The starting design is a 69-residue minibinder that lays two helices and a C-terminal tail against a cation transporter from Desulfovibrio, possibly a single domain of that protein. All structures and binding effects described here are computed predictions, not experimental findings.

Target sequence: MNTLHLLRYVRSFVDGRVRIRHPALRNGSVAALAETRLKAIAGVNAVECNPISGSVLILYDSKAIPKERLFAIGEAWAVYLDKVRGGKPADVPEF

Starting design: SPAEEIRKFGDFMALVTEEYLESLRKMRKNGASEREQRELFLTVRRFRLRALRNTIRQVFLGETNPDDD

Structure prediction before any mutation:
């Protein structure tokens, strides 16, 4: 059941700029993967990870990414990061 | 413009409300406990309050992002 997992991890949000914090992002390999994959999404302008705090800052063009797609991306990544934190097998989200 | 930023915030919060109500409907249909339903409500409320505070700070105080890093 979808329970809006993404919202648990949002630390700050304004249109076009979101900061997420998740314990799994304190692993440098996980952070690098997230940075690479999120940067590849059309409309994402910048992705900046901080593995010390486990945060990622995402700058995006809100005109290029419909709000529904933003939710779908965020939910998929929140589920992925939860599985990684739990030591469970997880497929990297694709968008 | 400040007016446009407030409008965009409102549009996004309307989407959050729609997603919350749908998630809650599914939880109730699937027999989710009162605790699980309350947890969802509190998570959404926390997000909305933070997002509102962030938008007010950006629009009225010129801050780029009041963040935790």
């Amino acid at each position: 059941m979808n329970t809006l997992h993404l919202l648990r991890y949002v630390r700050s949000f304004v249109d076009g700029r979101v900061r997420i914090r998740h314990p799994a992002l304190r692993n440098g390999s996980v952070a690098a993967l997230a940075e690479t994959r999120l940067k590849a999404i059309a409309g994402v302008n910048a992705v900046e990870c901080n593995p010390i705090s486990g945060s990622v800052l995402i700058l995006y063009d809100s005109k290029a990414i419909p709000k529904e797609r933003l939710f779908a991306i965020g939910e998929a990544w929140a589920v992925y990061l939860d599985k990684v934190r739990g030591g469970k097998p997880a497929d990297v989200p694709e968008f | 413009s400040p007016a446009e930023e407030i409008r965009k915030f409102g549009d996004f919060m309307a989407l959050v409300t729609e997603e919350y109500l749908e998630s809650l409907r599914k939880m109730r249909k699937n027999g989710a406990s009162e605790r699980e339903q309350r947890e969802l409500f509190l998570t959404v409320r926390r997000f909305r309050l933070r997002a509102l505070r962030n938008t007010i700070r950006q629009v009225f105080l010129g801050e780029t992002n009041p963040d935790d890093d």

On binder helix 1, Phe12, Leu15 and Val16 gather around target Phe71, and Lys8 forms a salt bridge with target Asp15. Helix 2 runs from target Leu4, Leu7 and Arg8 to the strand spanning Arg11 to Val14, setting its Phe47 against target Leu7, Val10 and Phe13. The acidic tail meets target Arg17, Arg19 and Arg21.

Trial 1 introduces K8R and A51D, and predicted affinity falls sharply. The binder cannot be placed reliably, so its new contacts are unknown. Arginine keeps the charge that paired with target Asp15, whereas aspartate puts a charge where alanine touched the ring of target Phe13, making A51D the likelier cause.

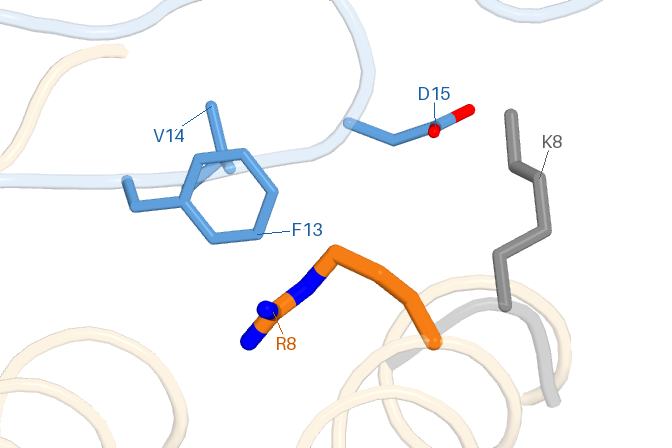
K8R near target Phe13, Val14 and Asp15, with the old side chain gray, the new one orange and target residues blue. Only one of the repeated predictions is pictured each time, with dashes for its possible hydrogen bonds; the text follows the consensus of the predictions, so the two can differ.

Trial 2 pairs F12Y with R46F, and the modelled interaction gets weaker. Binder Phe12 sat among target Phe13, Lys67, Leu70 and Phe71; in a shifted pose, tyrosine instead touches target Val10 and hydrogen-bonds to the Leu7 backbone. Binder Phe46 loses arginine's hydrogen bond to the target Arg8 backbone. The added hydroxyl may suit the original, largely nonpolar site poorly, though either substitution could contribute.

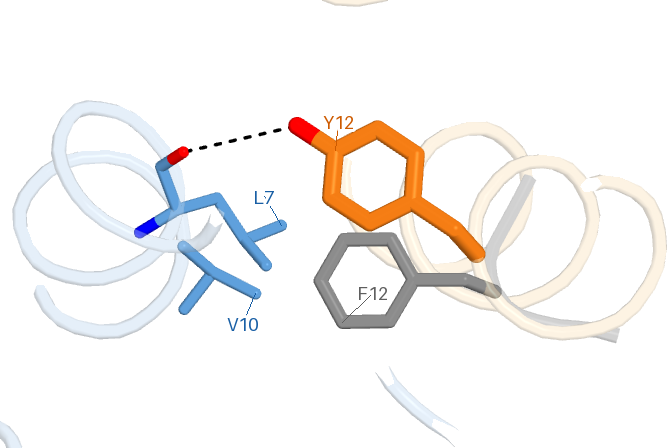
F12Y beside target Leu7 and Val10, with the old binder laid onto the new pose.

In trial 3, F47R and A51G are predicted to destabilize the complex severely. No dependable pose emerges. Both original helix 2 residues touched target Phe13, so replacing an aromatic ring with a charge and removing a methyl group probably strips away hydrophobic cover. Glycine may also loosen the helix.

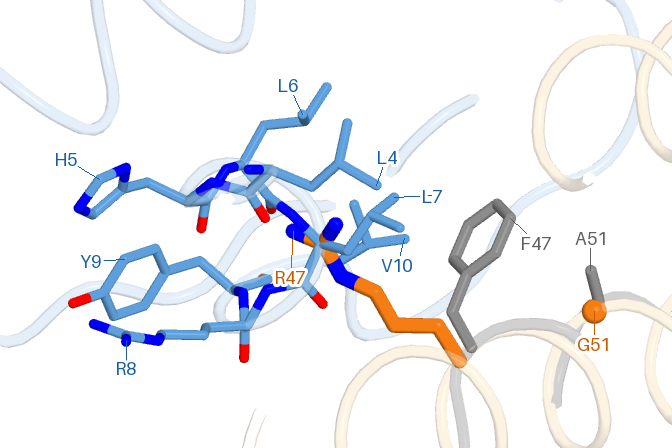
F47R and A51G laid onto the earlier pose, along target Leu4 through Val10.

Trial 4 makes K8Q and F12K, with a large fall in predicted affinity. The binder's placement is uncertain. Glutamine cannot keep the salt bridge to target Asp15, and the new lysine would bring positive charge into a hydrophobic patch beside target Lys67, plausibly the greater cost.

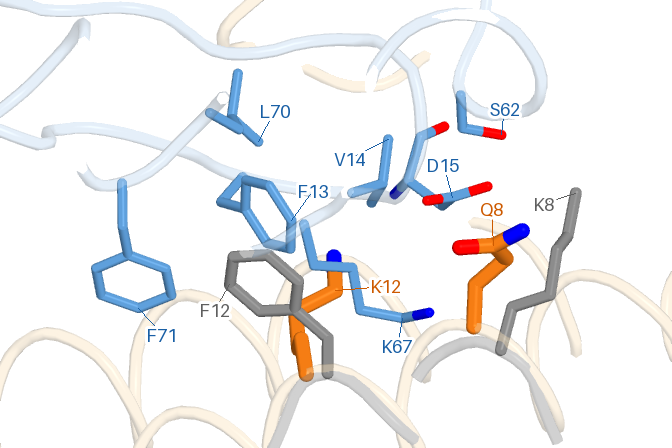
F12K and K8Q laid onto the earlier pose, near target Phe13, Asp15, Lys67 and Phe71.

With R50W and N54L in trial 5, the modelled interaction gets much weaker. Tryptophan spreads over target Val10, Arg11 and Phe13 but gives up arginine's hydrogen bond to the Val10 backbone. Leucine loses asparagine's contact with target Ser12, and binder Thr43 comes away from target Leu7 and Arg8. The bulky indole may keep helix 2 from seating properly.

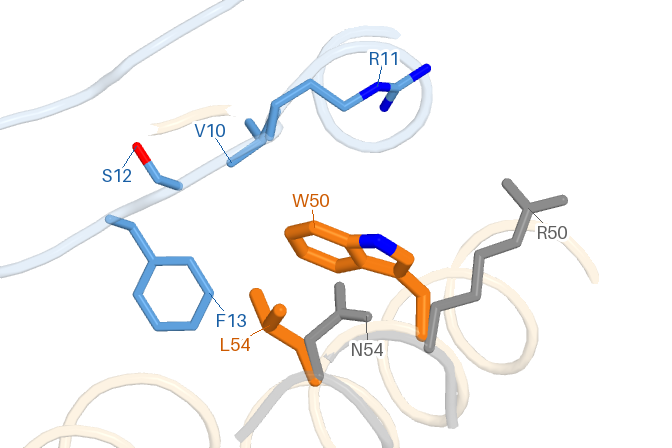
R50W and N54L by target Val10 through Phe13, with the old binder laid onto the new pose.

Trial 6, V59I, leaves predicted affinity about the same. Neither side chain makes a lasting target contact from this position late in helix 2, so the extra carbon apparently has nothing to cover. The starting design remains the running best.

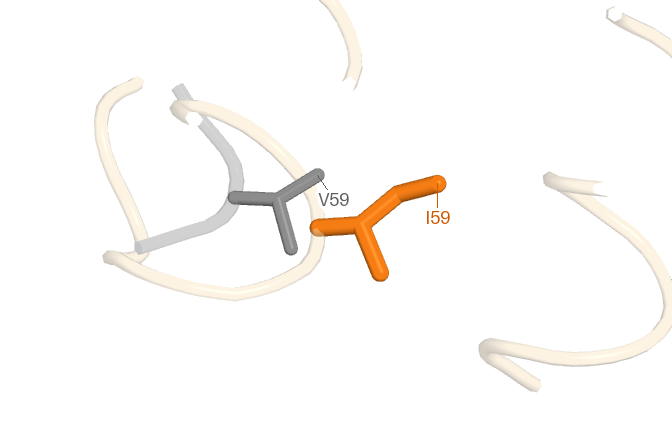
V59I, with no target residue near enough to be drawn.

Trial 7 combines S23R, R46Q and N65R, and predicted affinity drops steeply. There is no trustworthy pose to inspect. Previously, binder Ser23 grazed target Asn2 and Leu4, while binder Arg46 and Asn65 hydrogen-bonded to target Arg8 and Arg17, respectively. Crowding at position 23 or repulsion between the new tail arginine and target Arg17 could be responsible.

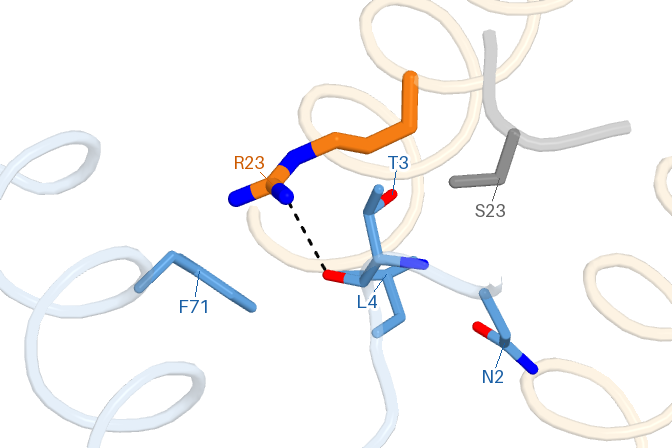
S23R near target Asn2, Thr3, Leu4 and Phe71.

Trial 8 brings Q58L and D67G, and predicted affinity rises, making this the running best. Locally, contacts are lost: position 58 no longer rests steadily on target Val14, and glycine gives up the tail aspartate's salt bridge to target Arg19. On helix 1, however, Glu4 gains a salt bridge to target Lys63, and Lys8 trades its salt bridge with target Asp15 for a hydrogen bond to that residue's backbone. A more flexible tail may let the helices settle differently.

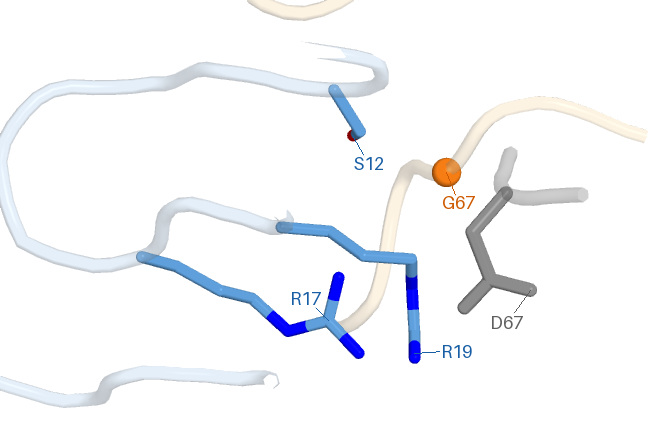
D67G near target Ser12, Arg17 and Arg19.

In trial 9, N65F makes little difference to the modelled interaction and is not kept. Phenylalanine lies against target Arg17 as asparagine did, suggesting that this tail contact does not need a polar side chain.

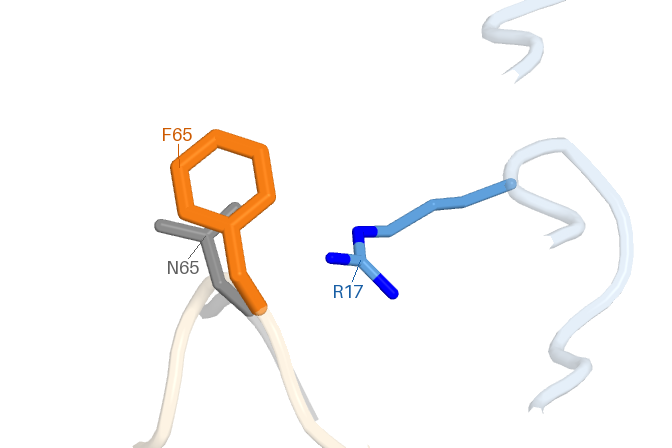
N65F beside target Arg17.

Trial 10 makes Y20L, T43E and A51L, which together are predicted to destabilize the complex greatly. Binder position 20 still only brushes target Leu4. Glutamate replaces threonine's packing against target Leu7 and Arg8 with a salt bridge to Arg8, and binder Leu51 reaches target Val10 and Ser12. The pose shifts, breaking the bridge from binder Glu4 to target Lys63. One reading is that position 51 has too little room for leucine.

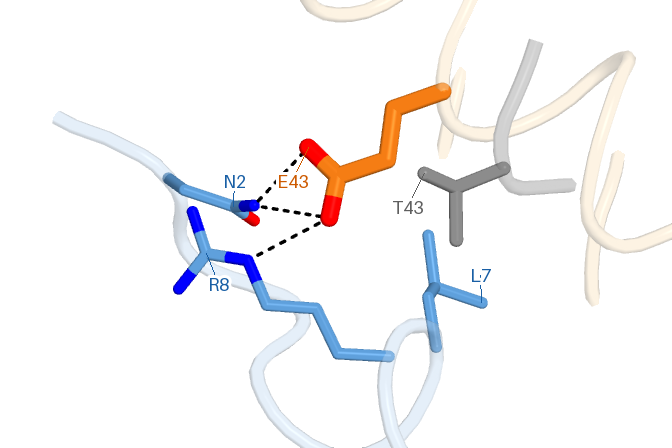
T43E near target Asn2, Leu7 and Arg8.

Trial 11 takes R46Q alone, and predicted affinity holds level. In the running best, binder Arg46 lies near the similarly charged target Arg11; glutamine removes that pairing but finds no stable contact of its own. Arginine stays. The result suggests that the other substitutions mattered more in trial 7, although the surrounding design has since changed.

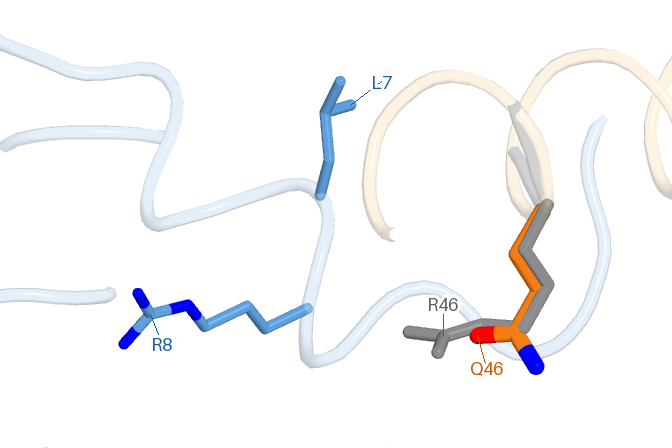
R46Q near target Leu7 and Arg8.

Trial 12 is E5Q, and the modelled interaction gets stronger. Glutamate had no regular partner from this spot early in helix 1, whereas glutamine hydrogen-bonds to the backbone of target Asp15. The amide can donate a hydrogen bond and carries no negative charge, which probably eases its approach to an acidic residue. Binder Ala51 and Leu58 also settle against target Phe13 and Val14, respectively. E5Q joins the running best.

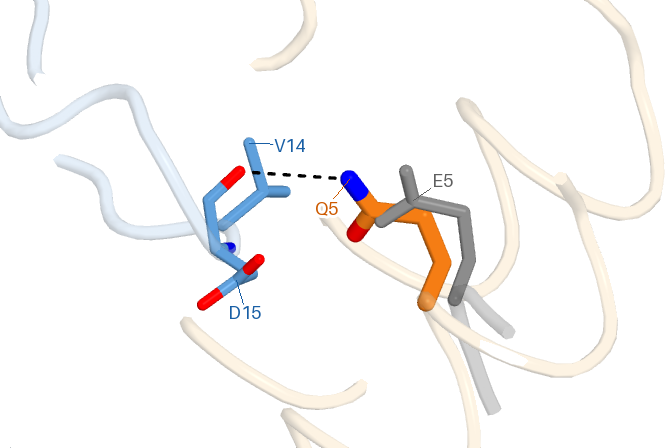
E5Q beside target Val14 and Asp15.

With N54D in trial 13, predicted affinity is essentially unchanged. Aspartate keeps the helix 2 contact with target Ser12 and adds a hydrogen bond to the Phe13 backbone. The cost of partly burying a charge may cancel that gain, and asparagine is retained.

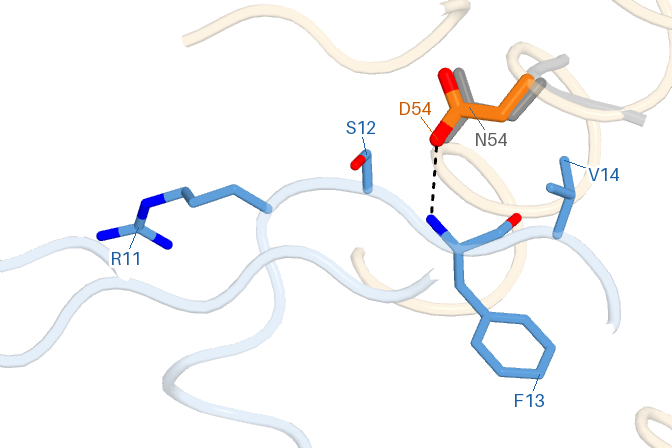
N54D alongside target Arg11 through Val14.

Trial 14 combines E19L, N65D and D68P, with no clear effect on the predicted stability of the complex. Binder Leu19 adds target Leu4 to the Phe71 contact that glutamate made. Proline removes the salt bridges from position 68 to target Arg17 and Arg19, but binder Asp65 and Asp69 now pair with Arg19. The tail's acids seem able to stand in for one another. None of these substitutions is carried forward.

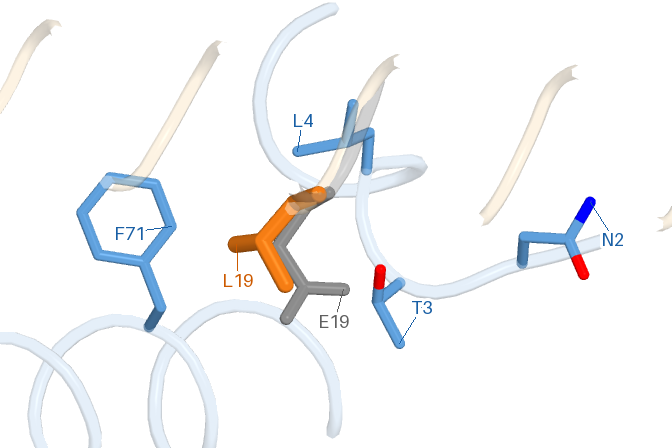
E19L near target Asn2, Thr3, Leu4 and Phe71.

In trial 15, F12M, T43I and R50I raise predicted affinity, and all enter the running best. Binder Met12 keeps only target Phe13 among phenylalanine's partners. Binder Ile43 covers target Leu7 and Arg8 as threonine did, but with a wholly nonpolar side chain. Binder Ile50 rests on target Ser12 and removes a positive charge near Arg11, while binder Arg46 takes over the hydrogen bond to the target Val10 backbone. Less repulsion and better hydrophobic burial are plausible reasons, but the contributions cannot be separated.

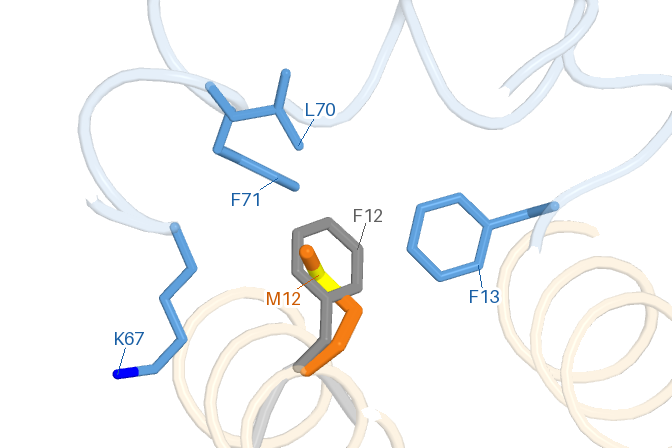
F12M near target Phe13, Lys67, Leu70 and Phe71.

Trial 16 introduces K8G and L15Y, a pair that is predicted to stabilize the complex and is carried forward. Glycine gives up most of lysine's contact with target Asp15. Tyrosine meets the same target residues as leucine, Lys67, Glu68 and Phe71, with a broader ring and a polar tip that may suit this mixed surface. Binder Met12 and Val16 gain contact with target Phe71 while binder Glu19 loses it, suggesting a small resettling of helix 1 to which either substitution could contribute.

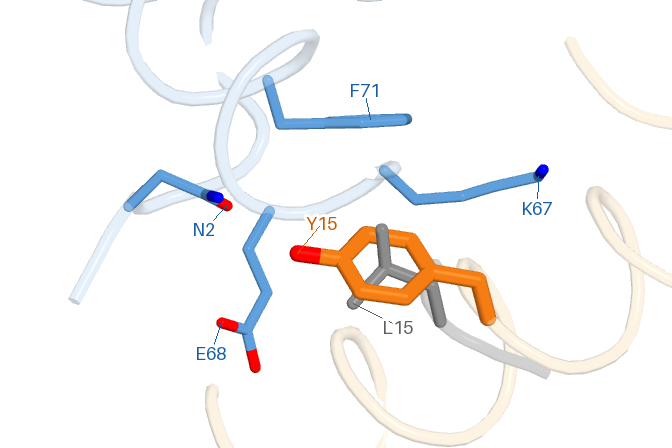
L15Y near target Lys67, Glu68 and Phe71.

Trial 17 makes S23T and I50M, and the modelled interaction is about as strong as before. Threonine, like serine, only skims target Thr3 and Leu4. Methionine extends beyond target Ser12 to Val10 and Arg11, while binder Asn54 stops leaning on target Phe13. The wider reach brings no evident benefit, so the running best stands.

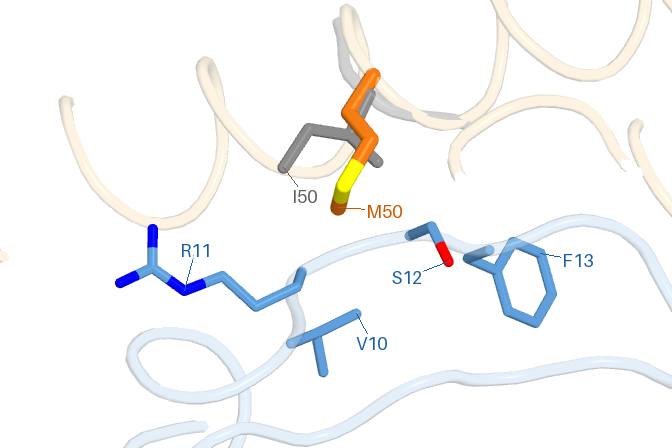
I50M alongside target Val10 through Phe13.

With Q5R, Y15N and Y20I in trial 18, predicted affinity falls a long way. The model finds no convincing placement. Asparagine is probably too small and polar to replace binder Tyr15 against target Phe71, and arginine may disrupt the hydrogen bond from position 5 to target Asp15. Binder Tyr20 hardly reached target Leu4, though it could support the binder's own fold.

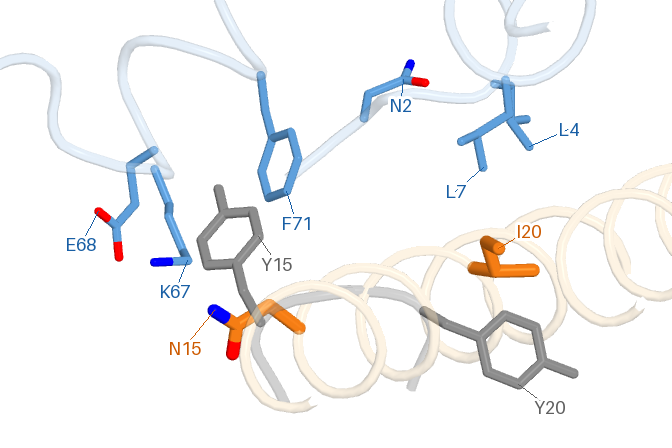
Y15N and Y20I near target Leu4, Lys67, Glu68 and Phe71.

Trial 19 pairs D11E with N54I; the modelled interaction weakens, and neither is kept. Glutamate turns a glancing contact with target Lys67 into a salt bridge. Isoleucine touches target Phe13 and Val14 but cannot make asparagine's hydrogen bond to the Phe13 backbone, and binder Asn65 lets go of target Arg17. These lost polar contacts may outweigh an exposed salt bridge.

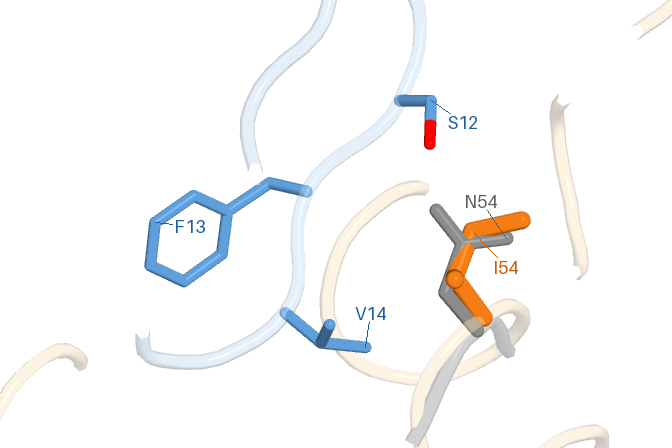
N54I beside target Ser12, Phe13 and Val14.

The best design overall comes from trial 16 and carries E5Q, K8G, F12M, L15Y, T43I, R50I, Q58L and D67G. Its predicted binding is far better than that of the starting design, and its interface is modelled with confidence.

Final design: SPAEQIRGFGDMMAYVTEEYLESLRKMRKNGASEREQRELFLIVRRFRLIALRNTIRLVFLGETNPGDD

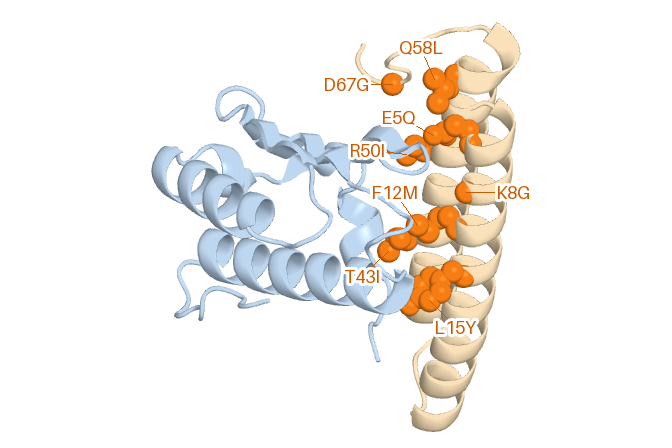
The whole final complex, with the target pale blue, the binder pale orange and side chains that differ from the start as orange spheres.

Against this target, the predictions favor hydrophobic cover over its Leu4, Leu7, Val10, Phe13 and Phe71. Binder helix 1 supplies methionine or phenylalanine at 12, tyrosine or leucine at 15, and Val16. Helix 2 supplies Leu40, Ile43, the aromatic Phe47 and the small Ala51, with isoleucine or methionine at 50 beside target Ser12. Around this core, they favor hydrogen bonds to the target backbone: a neutral glutamine at 5 for target Asp15, the only gain traced to a single substitution, and asparagine or aspartate at 54 for target Phe13. Binder Glu4 complements target Lys63, and an acidic tail meets target Arg17 and Arg19, with some freedom in where its acids sit.

The things to avoid are inferred from combined substitutions and are therefore less certain. The predictions disfavor designs with a charge at binder position 12, 43, 47 or 51, tyrosine at 12, a small polar residue at 15, tryptophan at 50, glycine or leucine at 51, or an aliphatic side chain at 54. They give little reward for an added salt bridge when core packing or a hydrogen bond to the target backbone is lost along with it.